# Supplementary note: nanobody variants against an MGMT family protein

The surface covered here is a patch where helices and loops of the target meet, with acidic, aromatic, proline and histidine side chains within reach of the binder. The target is an MGMT family protein from Candidatus Saccharibacteria, and the binder is a nanobody of 117 residues. All structures and binding outcomes below are computed predictions; none has been measured.

Target sequence: MVNNGNLQQAVYKLMSILPAEKVTTYGDLAVMAGSPGAARIVGGIAHSGPEELPWHRLVNVQGGLAIGYPGGQDAQRQLLAHDGIDCDNQYRVCDFATRRWRPKL

Starting nanobody sequence: QVQLQESGGGLVQPGGSLRLSCAASGSSVSSSWVGWYRQAPGKQREPVAISARKSRTSYAEPVKGRFTISRDNAQNKVYLQMNSLKPEDTAVYYCWLYDRSLREDSWGQGTQVTVSS

Binder residues are numbered sequentially along the chain, not by an antibody scheme. On the target, the patch comprises helix residues H47, S48, D74, A75, Q78, L79, H82 and D83, and loop residues G49 to P54, H56 and Y69 to G71. In the starting model, binder CDR1 contributes W33, CDR2 contributes I50, R53 and S58, and CDR3 contributes W96, Y98, R100, R103 and D105. Framework residues Y37, P47 and A60 complete the interface. The starting design is the first baseline; a variant replaces it only when predicted to bind better.

## 1. W33V + R56T

W33, in CDR1, hydrogen-bonds to target E51 and lies against target Y69 and P70. R56, in CDR2, makes only slight contact with target H56 and L79. This variant carries both mutations, W33V and R56T.

The pair is predicted to impair binding severely, so the baseline stands. The model gives no reliable placement for either new side chain. Valine is small and cannot hydrogen-bond through its side chain, which probably costs more than the change at the lightly engaged position 56, though the two are not separated.

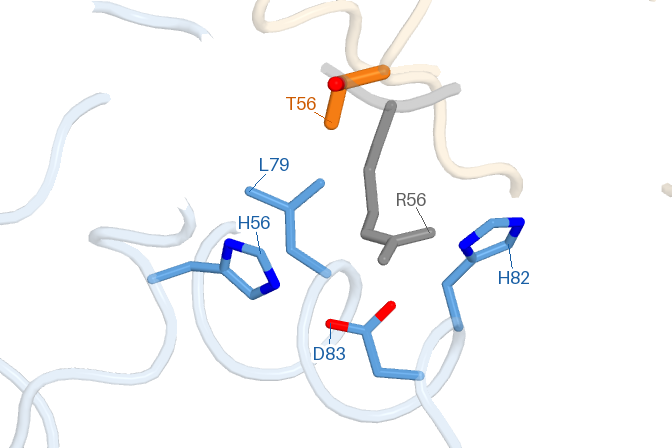
Close-up of R56T near target H56, L79, H82 and D83, with the old side chain in gray, the new one in orange and target residues in blue. Throughout, dashed lines are the polar contacts of just the one model drawn; the text counts only contacts that most of the models share.

## 2. R100S + D105M

Both mutations fall in CDR3. The R100 side chain hydrogen-bonds to the backbone of target G49 and lies along E51; the D105 side chain hydrogen-bonds to the backbone of G71.

Predicted affinity falls, and the baseline is kept. S100 has only a faint contact with target H47, while M105 rests on G71 without the hydrogen bond. W33 and Y37 pick up some contacts, but A60 loses its backbone hydrogen bond to Q78. The likely reason is the loss of polar side-chain bonds, since serine is short and uncharged and methionine is a poor hydrogen-bonding residue.

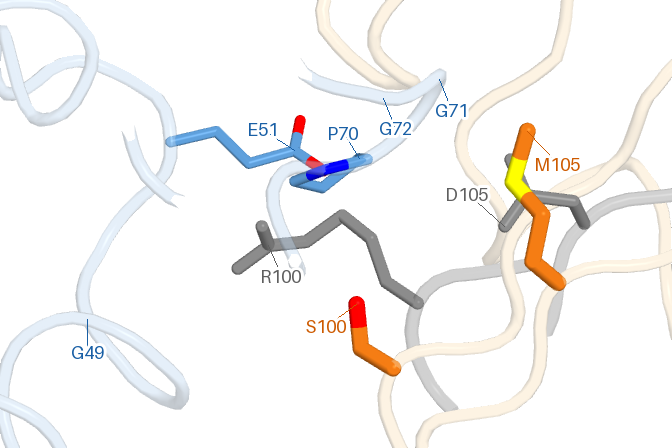
Close-up of R100S and D105M with target G49, E51, P70, G71 and G72.

## 3. W33K + Y59Q

W33K returns to the CDR1 tryptophan that contacts target E51, Y69 and P70. Y59Q changes a CDR2 residue with only a light touch on target Q78.

Against the baseline, which remains in place, the variant is predicted to bind far worse. K33 still reaches E51, Y69 and P70, but weakly, and Q59 is as lightly engaged as the tyrosine was. Lysine's positive charge might have been expected to suit E51; the modelled contacts suggest it does not make up for the tryptophan's broad surface.

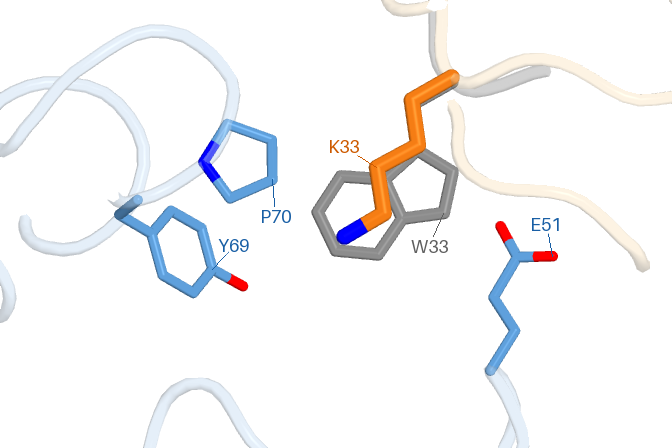
Close-up of W33K with target E51, Y69 and P70.

## 4. S55K + T57V

These two CDR2 mutations sit at the edge of the interface. S55 has no lasting contact with the target, and T57 only grazes target H82.

The change is predicted to be harmless, leaving binding about the same, and the baseline is retained. K55 finds no steady partner and V57 grazes H82 just as threonine did. Little was engaged at either position, so there was probably little to lose.

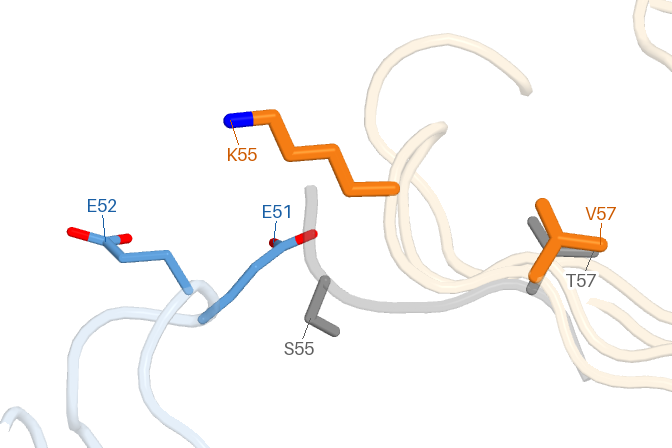
Close-up of S55K and T57V with target E51 and E52.

## 5. Y59K + R103Y

Y59, in CDR2, touches target Q78 lightly. R103, in CDR3, hydrogen-bonds to target H47 and S48 and lies against H47. The mutations are Y59K and R103Y.

Together they are predicted to be very harmful, and the baseline does not change. Neither new residue can be placed reliably. Tyrosine lacks arginine's positive charge and much of its hydrogen-bonding capacity, a plausible reason for the decline, but Y59K may contribute too.

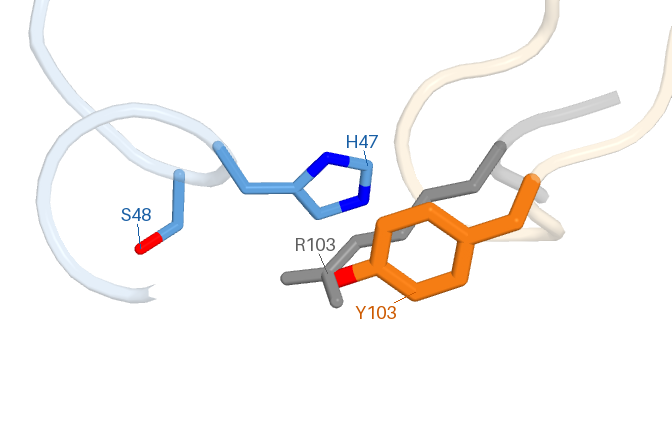
Close-up of R103Y with target H47 and S48.

## 6. W33F + R100V

W33F keeps an aromatic ring at the CDR1 position facing target E51, Y69 and P70. R100V replaces the CDR3 arginine that bonds to the backbone of G49 and lies along E51.

A large drop in binding is predicted, and the baseline holds. There is no dependable pose from which to read new contacts. Neither phenylalanine nor valine can hydrogen-bond through its side chain, so polar links at both positions are probably lost; their separate shares are unknown.

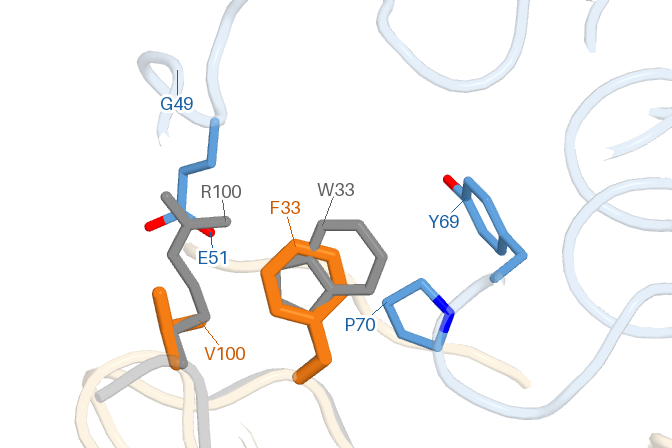
Close-up of W33F and R100V laid onto the earlier design's pose, with target G49, E51, Y69 and P70.

## 7. S58V + Y98K

S58, in CDR2, hydrogen-bonds to target Q78 through both its backbone and its side chain, and also contacts L79 and H82. Y98, in CDR3, lies against target P70. Here they become valine and lysine.

The variant is predicted to diminish binding greatly, so the earlier baseline continues. The new contacts cannot be read with confidence. Valine removes the side-chain hydroxyl and lysine removes the aromatic ring, and either loss could matter.

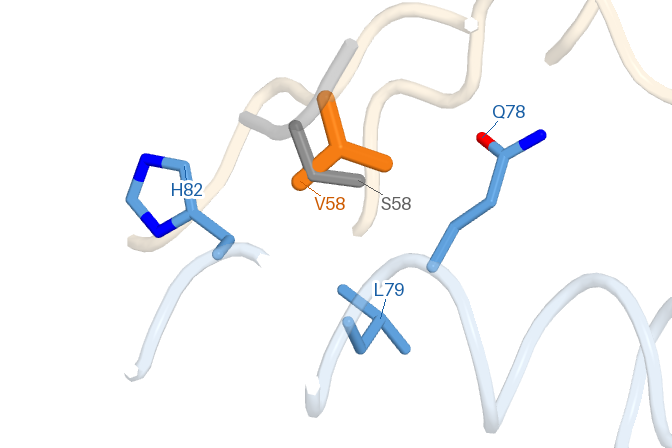
Close-up of S58V with target Q78, L79 and H82.

## 8. K54P + R56K

Both mutations are in CDR2. K54 lightly contacts target E51 and E52, and R56 lightly contacts H56 and L79.

Predicted affinity is essentially unchanged, and the baseline stays. P54 has no steady contact, K56 lightly meets E51, L53 and H56, and neighboring R53 no longer lies along E51. K56 keeps the positive charge, which may help explain the small effect.

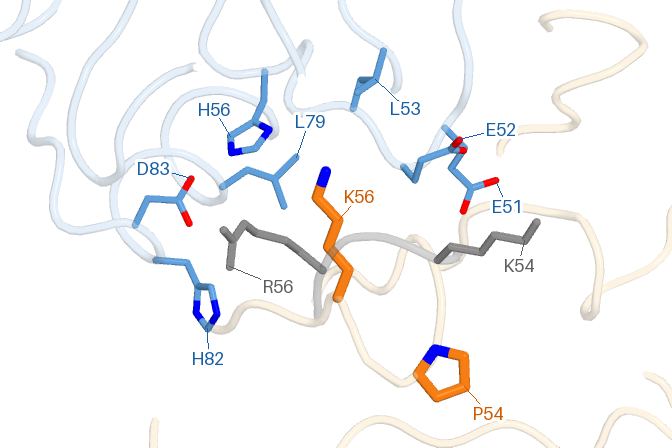
Close-up of K54P and R56K with target E51, E52, L53, H56, L79, H82 and D83.

## 9. W33S + K54E

W33S cuts the CDR1 tryptophan, with its contacts to target E51, Y69 and P70, down to a small polar residue. K54E reverses the charge of a CDR2 residue lying near target E51 and E52.

This combination is predicted to bind worse, and the baseline is unaltered. S33 keeps only a weak contact with E51, and E54 has no steady contact at all. Lost surface at position 33 is a likely cause, with repulsion between E54 and the acidic target residues a possible addition.

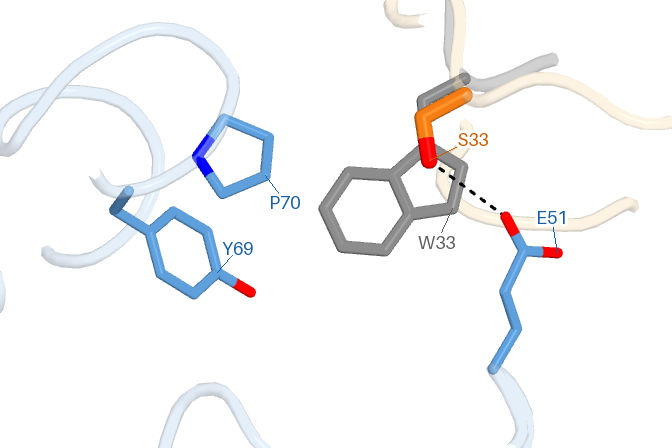
Close-up of W33S with target E51, Y69 and P70.

## 10. Y98W + D105N

Two CDR3 mutations are combined. Y98 lies against target P70, and the D105 side chain hydrogen-bonds to the backbone of G71.

The pair is predicted to improve binding, and both mutations enter the new baseline. W98 still rests on P70, and N105 still bonds to the backbone of G71. The listed contacts therefore do not explain the gain; tryptophan's larger aromatic surface beside proline may contribute.

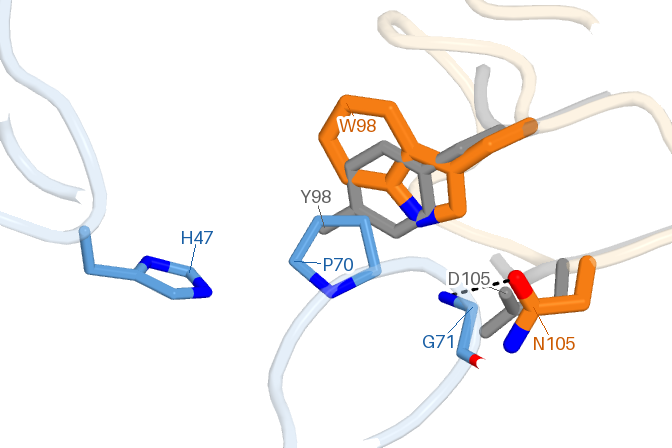
Close-up of Y98W and D105N with target H47, P70 and G71.

## 11. R100S + R103Y + N105Y

In the updated baseline, R100 forms a salt bridge with target E51, R103 hydrogen-bonds to H47, and the N105 side chain bonds to the backbone of G71. This variant changes all three CDR3 residues.

Predicted affinity falls sharply, and the baseline with W98 and N105 is kept. No new contact can be assigned with confidence. Removing two positive charges probably weakens the fit to this partly acidic surface, but the effect of N105Y cannot be separated.

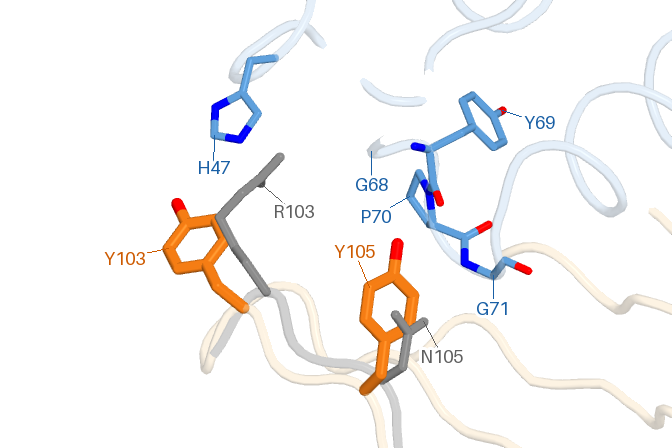
Close-up of R103Y and N105Y laid onto the earlier design's pose, with target H47, G68, Y69, P70 and G71.

## 12. T57S + S58M + W96I

T57 only grazes target H82. Its CDR2 neighbor S58 hydrogen-bonds to Q78 through backbone and side chain and contacts H82, while W96 in CDR3 covers P70 and G71. The mutations are T57S, S58M and W96I.

This variant is predicted to be strongly harmful, and the baseline is not replaced. The model offers no trustworthy pose. Methionine lacks the serine hydroxyl and isoleucine lacks an aromatic ring, so losses at positions 58 and 96 are both plausible.

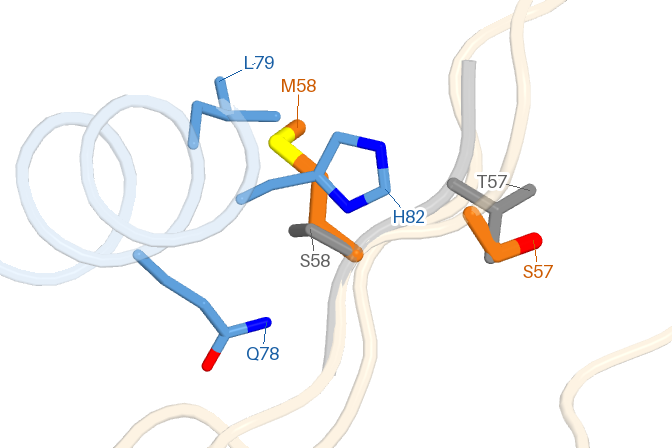
Close-up of T57S and S58M laid onto the earlier design's pose, with target Q78, L79 and H82.

## 13. S58A + Y59W + R100F

S58 has its paired hydrogen bonds to target Q78, Y59 touches Q78 lightly, and R100 forms a salt bridge with E51. They become alanine, tryptophan and phenylalanine.

The triple change is predicted to impair binding, and the baseline carries on. A58 retains the backbone hydrogen bond to Q78 and rests on Q78, L79 and H82, but the side-chain bond is gone. W59 gains nothing notable, and F100 touches E51 without a salt bridge. Lost polarity and charge fit the result better than lost contact.

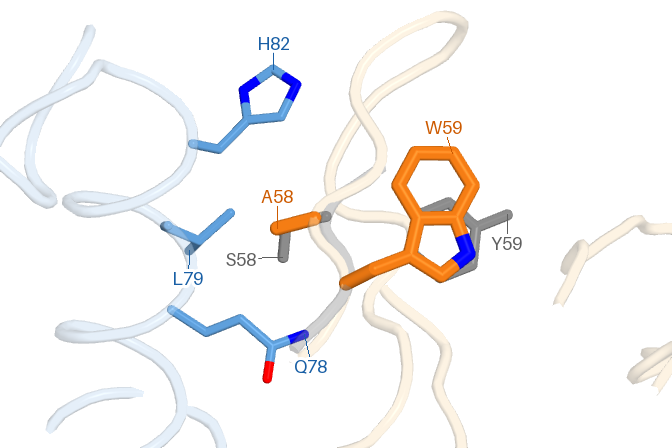
Close-up of S58A and Y59W with target Q78, L79 and H82.

## 14. R56Y + S58T

Both mutations are in CDR2. In the baseline R56 hydrogen-bonds to target H56, and S58 bonds to Q78 through backbone and side chain while contacting H82.

The variant is predicted to bind better, so Y56 and T58 join W98 and N105 in the baseline. Y56 bonds to H56 and D83 and lies against L79 and H82. T58 preserves both bonds to Q78 and also contacts L79 and H82. Nearby, R53 trades its salt bridge with E51 for hydrogen bonds to the backbone of E51 and E52. Side chains that combine a hydroxyl with more nonpolar surface seem to suit this mixed patch.

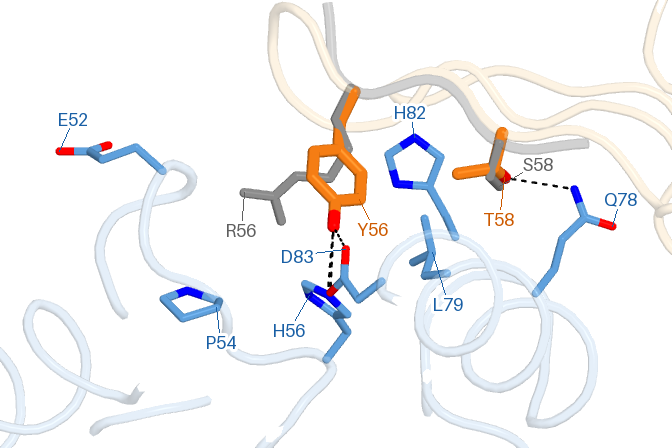
Close-up of R56Y and S58T with target E52, P54, H56, Q78, L79, H82 and D83.

## 15. W33R + R53P + S55F

W33 now lies against target Y69 and P70, without its original bond to E51. R53 bonds to the backbone of E51 and E52, and S55 has no steady contact. The variant makes them arginine, proline and phenylalanine.

Binding is predicted to be boosted, and all three mutations are carried forward. R33 hydrogen-bonds to Y69 and rests on P70; P53 still meets E51; F55 covers E52, P54, H56 and L79. R100 also bonds to the backbone of S48 and G49. The new aromatic contacts of F55 are a plausible source of the gain, though the three mutations are not tested apart.

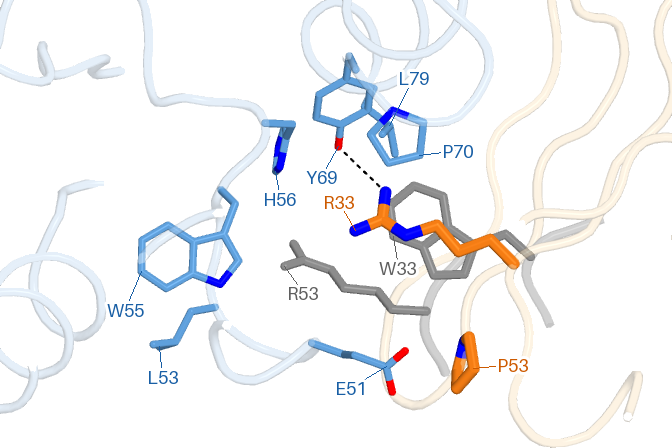
Close-up of W33R and R53P with target E51, L53, W55, H56, Y69, P70 and L79.

## 16. R33Y + Y56M

R33 hydrogen-bonds to target Y69 and rests on P70. Y56 hydrogen-bonds to H56 and D83 and lies against H82. The mutations are R33Y and Y56M.

Binding is predicted to be much worse, and the baseline survives intact. Y33 has only weak contact with Y69 and P70. M56 covers H56, L79 and H82 but makes no hydrogen bonds, while F55, T58 and R100 each lose a contact. The loss of polar bonds at both positions is a likely reason.

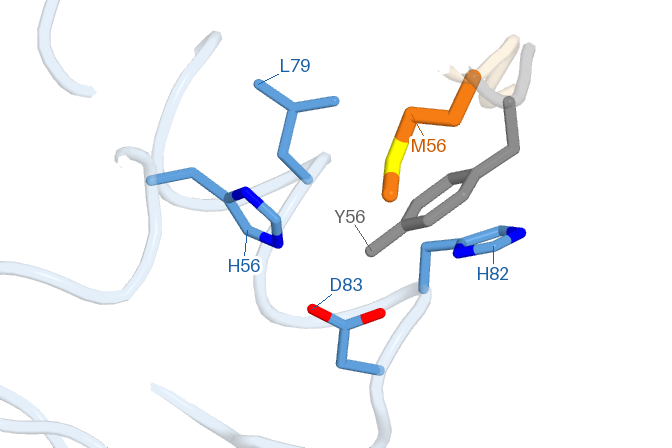
Close-up of Y56M with target H56, L79, H82 and D83.

## Final design

The overall best is the baseline reached with W33R + R53P + S55F, which also contains R56Y, S58T, Y98W and D105N. It is predicted to bind far better than the starting design.

Final nanobody sequence: QVQLQESGGGLVQPGGSLRLSCAASGSSVSSSRVGWYRQAPGKQREPVAISAPKFYTTYAEPVKGRFTISRDNAQNKVYLQMNSLKPEDTAVYYCWLWDRSLRENSWGQGTQVTVSS

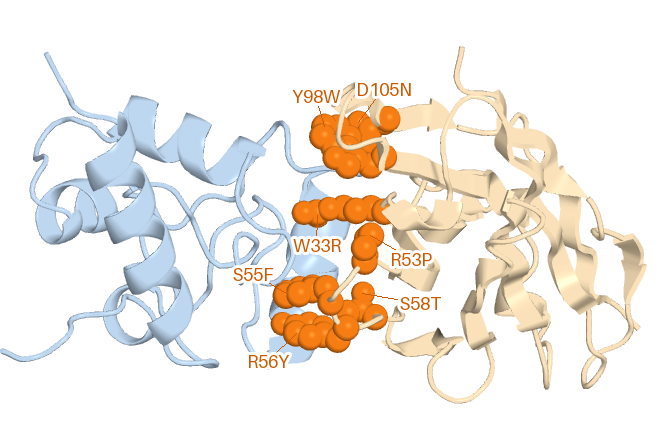
The whole final complex, with the target in pale blue, the binder in pale orange and the side chains that differ from the start as orange spheres.

## What this target wants from a binder

The predictions favor a CDR2 that combines hydrogen bonding with nonpolar surface. At position 58, serine and threonine bond to target Q78 through the side chain, while valine, methionine and alanine appear only in weaker variants. Tyrosine at 56 suits H56, D83 and H82, and phenylalanine at 55 covers E52, P54, H56 and L79. Both come from combined gains, so their individual worth is uncertain.

In CDR3, the predictions favor arginine at 100, near E51 and the backbone of S48 and G49, and arginine at 103, near H47 and S48. Every replacement tried at either position accompanies a loss. An aromatic residue at 98 suits P70, with tryptophan in the better design; W96 appears useful beside P70 and G71, on the evidence of one combined variant. At 105, aspartate or asparagine can bond to the backbone of G71, whereas methionine and tyrosine appear only in losing combinations.

Position 33 is less simple. Tryptophan and arginine both occur in strong designs, but valine, lysine, phenylalanine, serine and tyrosine all accompany losses, so neither charge nor aromaticity alone predicts success. Positions 54 and 57 tolerate some changes, and position 59 remains unresolved. Framework residues Y37, P47, I50 at the start of CDR2, and A60 hold contacts throughout the final model but were never varied. Overall, the predictions advise against removing the CDR3 arginines, the hydroxyl at 58 or the aromatic surface facing P70.